Researcher: What surface does this minibinder cover?

Modeller: A patch of loops and helices, rich in prolines and aromatic rings, on the UDP-glucose flavonoid protein of Carex littledalei. All structures and binding outcomes here are computed predictions, not measurements.

Researcher: The target sequence is: MSNNRWCLFFMPIWPPGHTIPMVEAAKRLLQCNSTSSNSLSITFLLMQTPTADSMSSITESYLRSVDYLNLPINFQQLPAVKPPAQFDDPEEFITIFVQLHLPHVKDAIVASASKVAALVLDPFATSLIDLGNELNIPCYIFHTSNAAFLSLLLHLPNLDEKIKQ

The 68-residue binder, our first working design, is: SDDFDIEALLFLDKDGKFKVVDFDDEDFEPRPYDFEVVDVEGNTIFAEDEDGRKYILYAPESVVKKFE

Predicted starting complex, target first:
């Protein structure tokens, strides 16, 4: 019996249309890596909504169905943060709100029992790239288009080589 | 508790019109403001649409002041 020595941290944003495709991509990554001598696990860092109401019922039901599959996928809910009192538009709101989670993301990475090999970030979570640079952890931006999804799958051999070092 | 459970952002667009974006909308597509205000608390506006749906509208302080 081997423990997972390496893990990937995935950081979606909260809409089901962002979270669900990212989890589906994680499931496919694990299928491609199922015969590796080094076990791989995936941890999703989930933000609470601005009112700290956890997550939508659609997302919650979906994540529960994934848990029944007994895959090495963990869902970790980050502590709530206070949303920004000032913003001009929704994109700015999202950017600041994600950035306010940075200390919690850092704490989760540092506390991880497995070595974090990469951060896989939602396009709206690119402010976390600076954290990856600080911690010397490569960041990959997940795109929900078919081309971006195929690009992620094609990079699996390169990621596996980095883990083996 | 009070059935206000649908979260959205409220803001003024570049043309000075009130717009709303549902918090869980994957594209964050703005739509026109079409709510009646029930209460205001901090940066939060509790509002109802024509169908009786109860929203929590989160807005910048400068926008909230227009409803106080």
């Amino acid at each position: 019996m081997s423990n997972n020595r390496w893990c990937l941290f995935f950081m979606p944003i909260w809409p089901p249309g962002h979270t669900i495709p990212m989890v589906e991509a994680a499931k496919r990554l694990l299928q491609c890596n199922s015969t590796s001598s080094n076990s791989l696990s995936i941890t999703f860092l989930l933000m609470q909504t601005p009112t700290a109401d956890s997550m939508s019922s659609i997302t919650e039901s979906y994540l529960r169905s994934v848990d029944y599959l007994n895959l090495p996928i963990n869902f970790q809910q980050l502590p709530a943060v206070k949303p920004p009192a000032q913003f001009d538009d929704p994109e700015e709101f999202i950017t600041i709100f994600v950035q306010l989670h940075l200390p919690h993301v850092k704490d989760a990475i540092v506390a991880s029992a497995s070595k974090v090999a990469a951060l896989v970030l939602d396009p709206f979570a690119t402010s976390l790239i600076d954290l990856g640079n600080e911690l010397n952890i490569p960041c990959y931006i997940f795109h929900t288009s078919n081309a971006a999804f195929l690009s992620l799958l094609l990079h699996l051999p390169n990621l596996d080589e980095k883990i083996k070092q | 508790s009070d059935d206000f459970d649908i979260e959205a952002l409220l803001f003024l667009d570049k043309d000075g019109k009130f717009k709303v974006v549902d918090f869980d909308d994957e594209d964050f597509e703005p739509r026109p403001y079409d709510f009646e205000v029930v209460d205001v608390e901090g940066n939060t506006i509790f509002a109802e649409d024509e169908d009786g749906r109860k929203y929590i509208l989160y807005a910048p302080e400068s926008v909230v002041k227009k409803f106080e």

Does F23N+I56T+Y58M make their association less stable?

Modeller: Yes, far less stable, by prediction. Binder loop residue F23 lay against target W14, T49, P50 and F93. On strand 5, I56 met target T51, while Y58 hydrogen-bonded to the target backbone at P83 and P84. The variant has no reliable placement, perhaps because it sheds so much nonpolar surface.

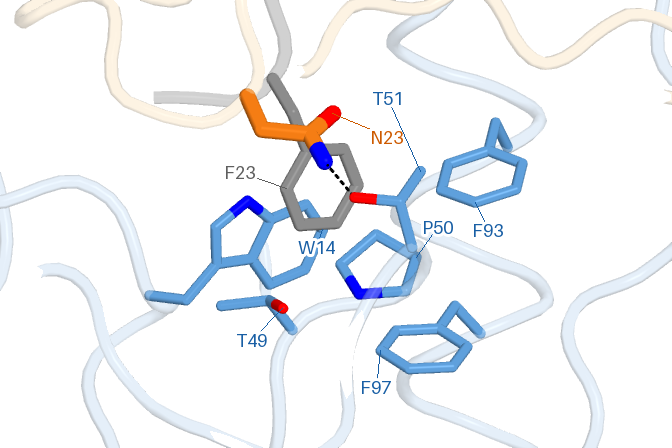
F23N near target W14, P50 and F93, with the old side chain gray, the new orange and target residues blue. Each close-up shows one of several predicted models, with close polar atoms joined by dashes; the description keeps to bonds found in a majority of the models.

Researcher: Which way does binding move with L9M+L12Y+Y58R?

Modeller: Sharply downward, in the model. On strand 1, M9 keeps target P90 and F93 and adds F87, while position 12 stays peripheral. R58 loses tyrosine's hydrogen bonds and only grazes target F87; a flexible, charged chain probably suits this nonpolar patch poorly.

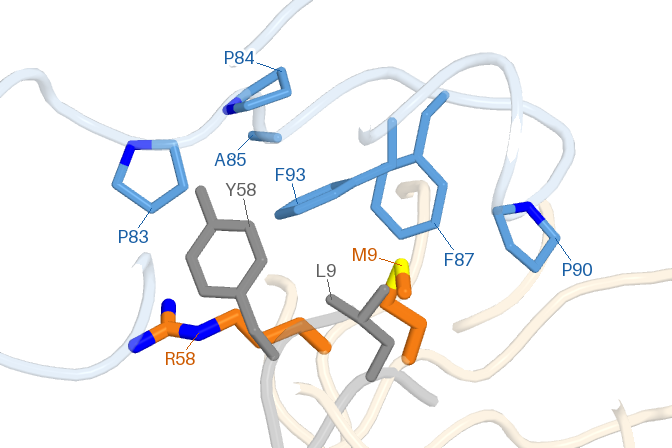
Y58R and L9M beside target P83, F87, P90 and F93.

Researcher: Might L12E+V21A+E26T bind more poorly?

Modeller: No, it is predicted to bind better, and becomes the working design. Loop residue T26 keeps the backbone hydrogen bond to target H18 and now also rests against it. A21, on strand 2, withdraws from target P90, and E12 remains marginal. The shorter threonine may fit better, but its effect isn't isolated.

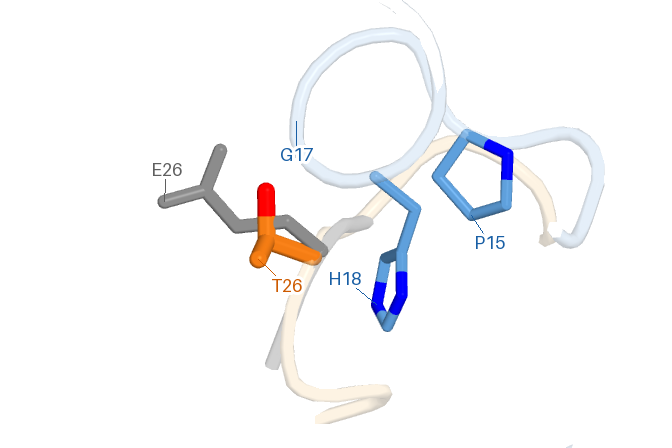
E26T beside target P15, G17 and H18.

Researcher: Does L10K+F28I+Y58Q compromise recognition?

Modeller: Yes, severely: the prediction finds no dependable complex. L10, on strand 1, only brushed target F87, but loop residue F28 nestled among target I13, W14, P15, I94 and F124. Losing that ring along with Y58's is the likelier cause.

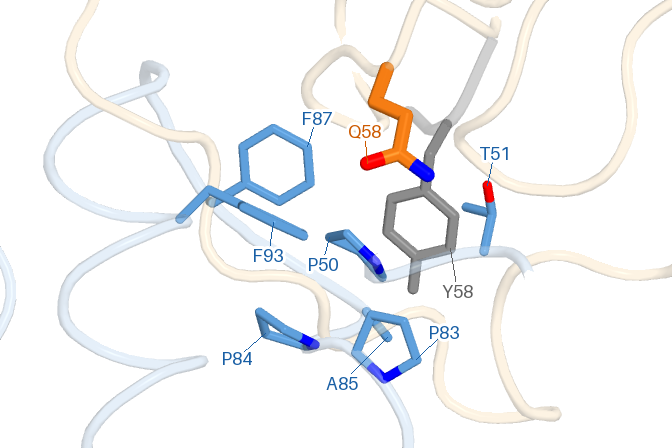
Y58Q overlaid on the earlier pose, near target P83, P84 and F87.

Researcher: Is E7P+F11W+F23L tighter or looser than the working design?

Modeller: Tighter, by prediction, so it becomes the working design. On strand 1, the larger W11 adds target D88 to D89 and P90, while P7 trades glutamate's hydrogen bonds for contact with target T49. L23 keeps target P50 and its backbone bond to W14, but loses T51 and F93. Tryptophan's broader face may help, though these mixed changes don't clearly explain the gain.

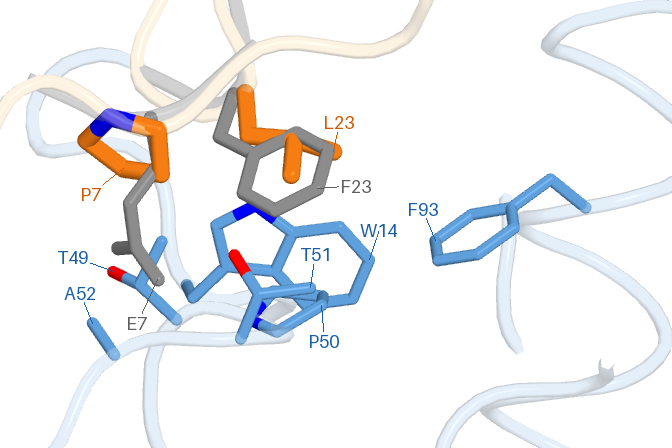
F23L and E7P near target W14, T49, P50 and T51.

Researcher: What does W11T+D24F+D25Q do to complex formation?

Modeller: It is predicted to be strongly disfavoured, with no trustworthy arrangement. Threonine probably cannot cover target D88 to P90 as tryptophan did. In the binder loop, F24 cannot supply aspartate's side-chain hydrogen bond to target T49, while D25 had little contact to lose.

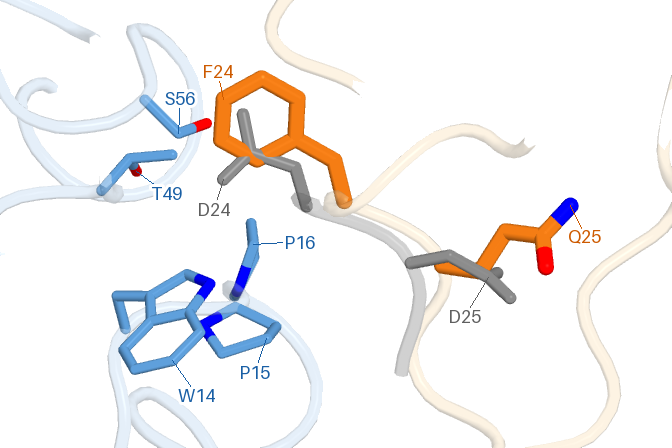
D24F and D25Q overlaid on the earlier pose, near target P15 and T49.

Researcher: Does P7V+E12D+F28R destabilize the association?

Modeller: Yes, greatly, and the modelled placement becomes uncertain. Binder P7 met target T49 and E12 was peripheral. The stronger suspect is arginine, which brings charge to where F28 sat among hydrophobic side chains.

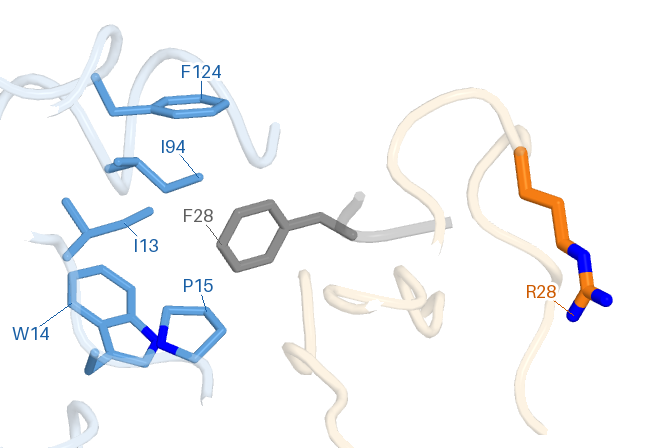
F28R overlaid on the earlier pose, among target I13, I94 and F124.

Researcher: In which direction does L10I+F28Y+Y58Q shift binding?

Modeller: Predicted binding falls steeply. Binder I10 stays marginal, Y28 keeps target I13, I94 and F124 but loses W14 and P15, and Q58 only skims the patch that tyrosine gripped. Either aromatic substitution could contribute.

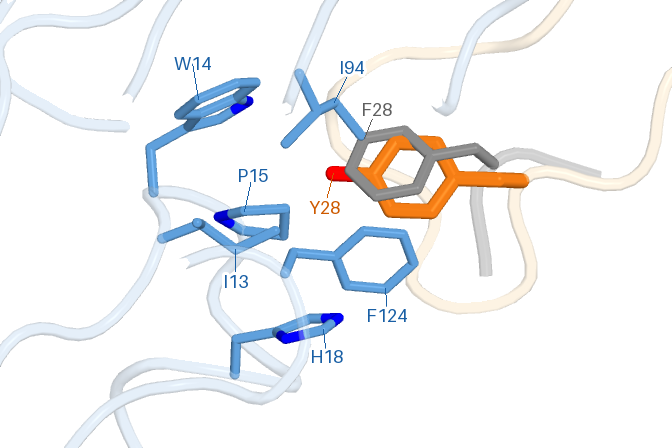
F28Y among target I13, W14, P15, I94 and F124.

Researcher: Should we expect poorer binding from W11V+D24N+Y58M?

Modeller: Yes, much poorer binding is expected, with no credible pose. Besides altering the binder's hydrogen-bond partner for target T49, this removes the rings covering target P90 and F87. Valine is much smaller than tryptophan, and methionine lacks tyrosine's hydroxyl, so hydrophobicity alone may be insufficient.

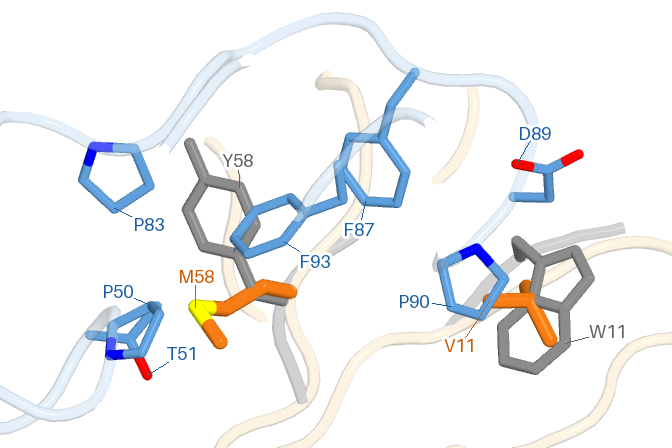
Y58M and W11V overlaid on the earlier pose, near target P83, F87 and P90.

Researcher: Does P7W+T26Q+P60L impair recognition?

Modeller: Yes, predicted recognition suffers badly. Binder W7 adds target W14 and P50, and loop residue L60 adds target Q86. However, Q26 loses the backbone bond to target H18, and binder N43 its bond to target A85. Extra bulk apparently doesn't compensate.

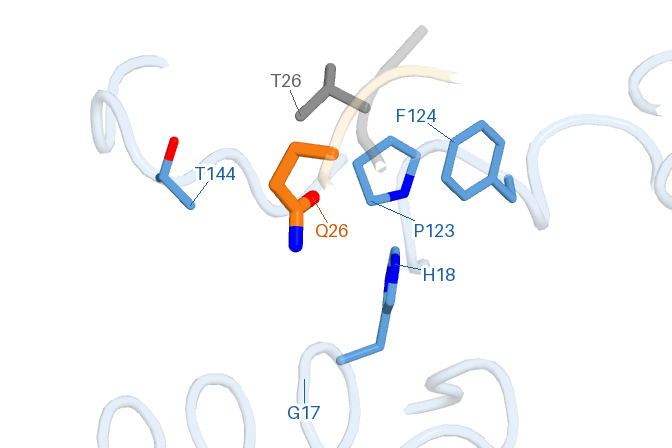
T26Q near target G17, H18 and F124, with the old binder overlaid on the new pose.

Researcher: Is L23I+D24N+T26P a tighter or looser binder?

Modeller: Neither; predicted affinity roughly matches the working design, which stays. Binder I23 and P26 preserve the backbone bonds to target W14 and H18, which may explain the tolerance. N24 exchanges the bond to target T49 for contact with P16.

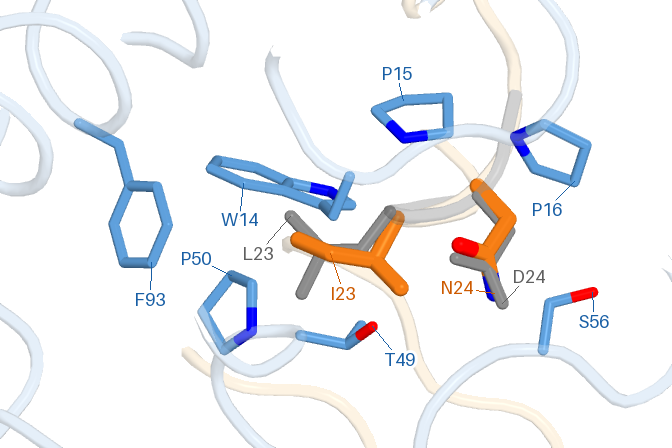
L23I and D24N near target W14, P16, T49 and P50.

Researcher: How does complex formation fare with T26V+Y58Q+E61Q?

Modeller: It is predicted to be disfavoured. Binder V26 keeps the bond to target H18, and Q61, in the helix, gains a backbone bond to target A85. Q58 loses target F87 and the bonds to P83 and P84, suggesting that glutamine's amide cannot stand in for tyrosine.

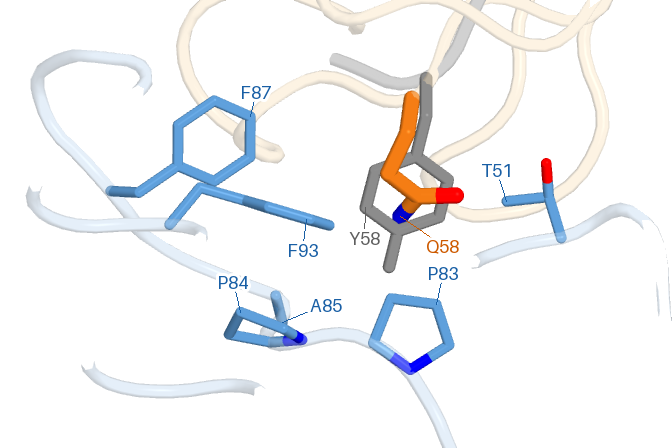
Y58Q beside target P83, P84, F87 and F93.

Researcher: Does P7R+D24N+P60G make the association less stable?

Modeller: No, computed stability is about the same, and the working design stays. Binder R7 forms a salt bridge with target D53, and E61 gains backbone bonds to target A85 and Q86. These may offset N24 losing the bond to target T49 and G60 largely releasing target F87.

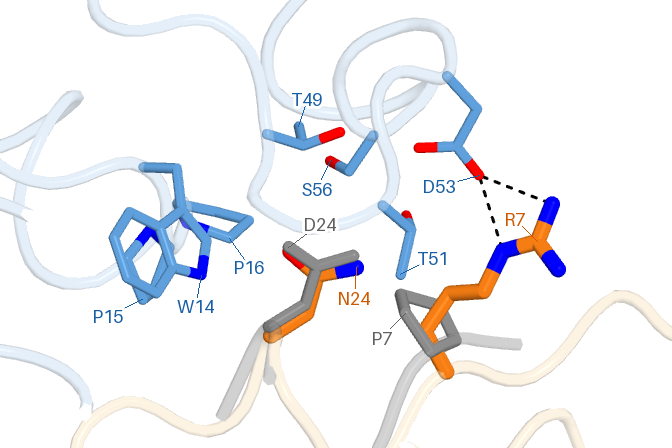
D24N and P7R near target P16, T49 and D53.

Researcher: Which way does E12Q+F28I+E61G take binding?

Modeller: Far downward, by prediction, leaving no convincing pose. Binder E12 and E61 scarcely reached the target, so isoleucine probably fails to fill F28's space, although glycine could also weaken the helix.

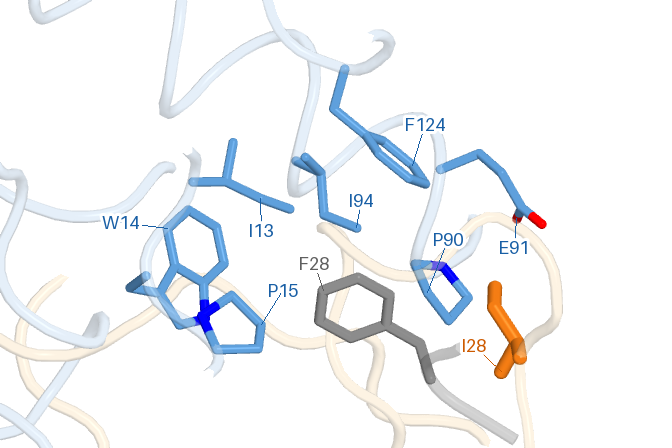
F28I overlaid on the earlier pose, among target I13, I94 and F124.

Researcher: Might L23V+F28L+P60I bind more poorly?

Modeller: Yes, far poorer binding is expected, and the new contacts are uncertain. The original residues met target P50, the cluster around I94, and F87, respectively. All the replacements are nonpolar, suggesting that size and shape matter too.

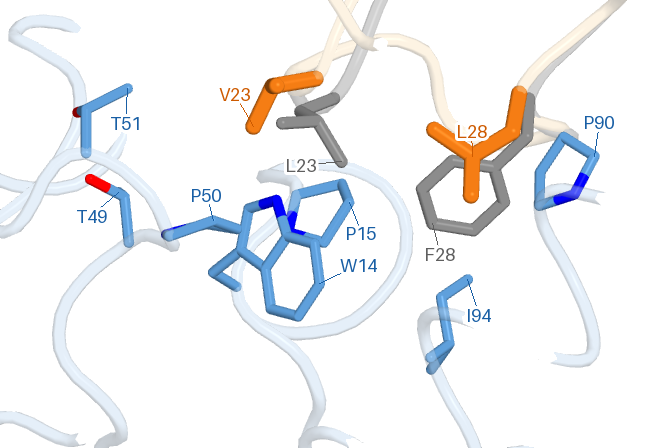
F28L and L23V near target W14, P50 and I94.

Researcher: Does L23F+D24T+T26E compromise recognition?

Modeller: Yes, heavily in the model, even though F23 and E26 are starting residues. Binder F23 regains target F93, but the loop loses its hydrogen bonds to target W14, T49 and H18. Together, these substitutions may unseat it.

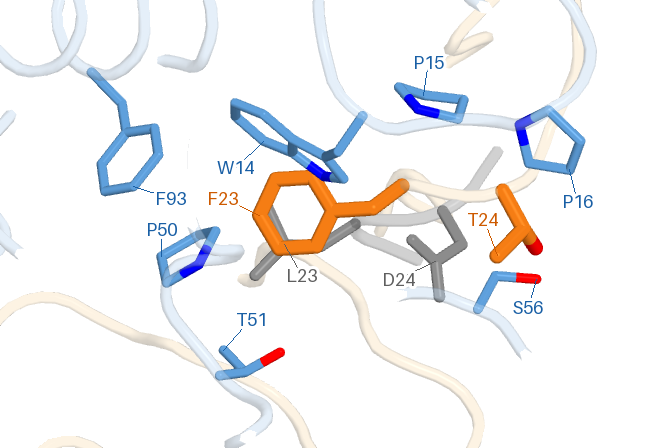
L23F and D24T near target W14, P16 and F93.

Researcher: Does L9I+E12P+E61Y bind more tightly or more loosely?

Modeller: More loosely, by prediction. Binder I9 keeps leucine's partners and Y61 gains a backbone bond to target A85, so these contacts don't explain it. Proline may distort strand 1; elsewhere, binder F28 loses target W14, and Y58 its bond to target P83.

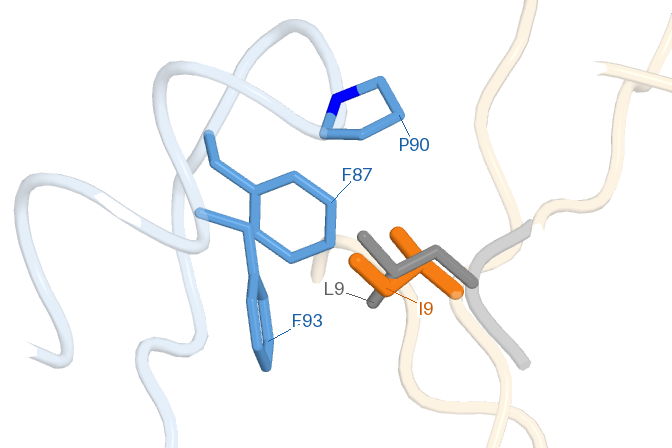
L9I against target F87, P90 and F93.

Researcher: Which design is best overall?

Modeller: The predictions favour the one carrying L12E+V21A+E26T and E7P+F11W+F23L: SDDFDIPALLWEDKDGKFKVADLDDTDFEPRPYDFEVVDVEGNTIFAEDEDGRKYILYAPESVVKKFE

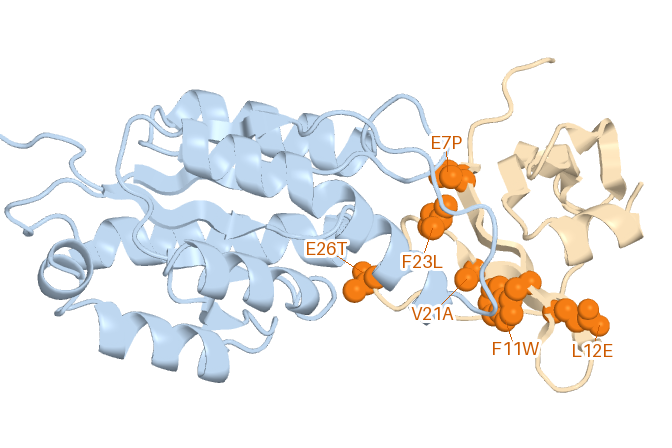
The final complex, target pale blue and binder pale orange, with side chains that differ from the start as orange spheres.

Researcher: What does this target want from a binder?

Modeller: Substitutions came in groups, so individual roles are inferred. The predictions favour phenylalanine at binder position 28, among target I13, W14, P15, I94 and F124, and tyrosine at 58, covering target F87 and F93 while bonding to nearby backbone. Every design replacing either fares worse. They also favour a large aromatic at 11 and a nonpolar residue such as leucine at 9, both over target P90.

In the binder loop, they favour leucine or isoleucine at 23 and compact threonine or proline at 26, preserving backbone bonds to target W14 and H18. Binder positions 7 and 60 allow some variation, and 24 accepts asparagine. They argue against shrinking or charging the aromatic anchors, and against adding bulk at the expense of the loop's backbone hydrogen bonds.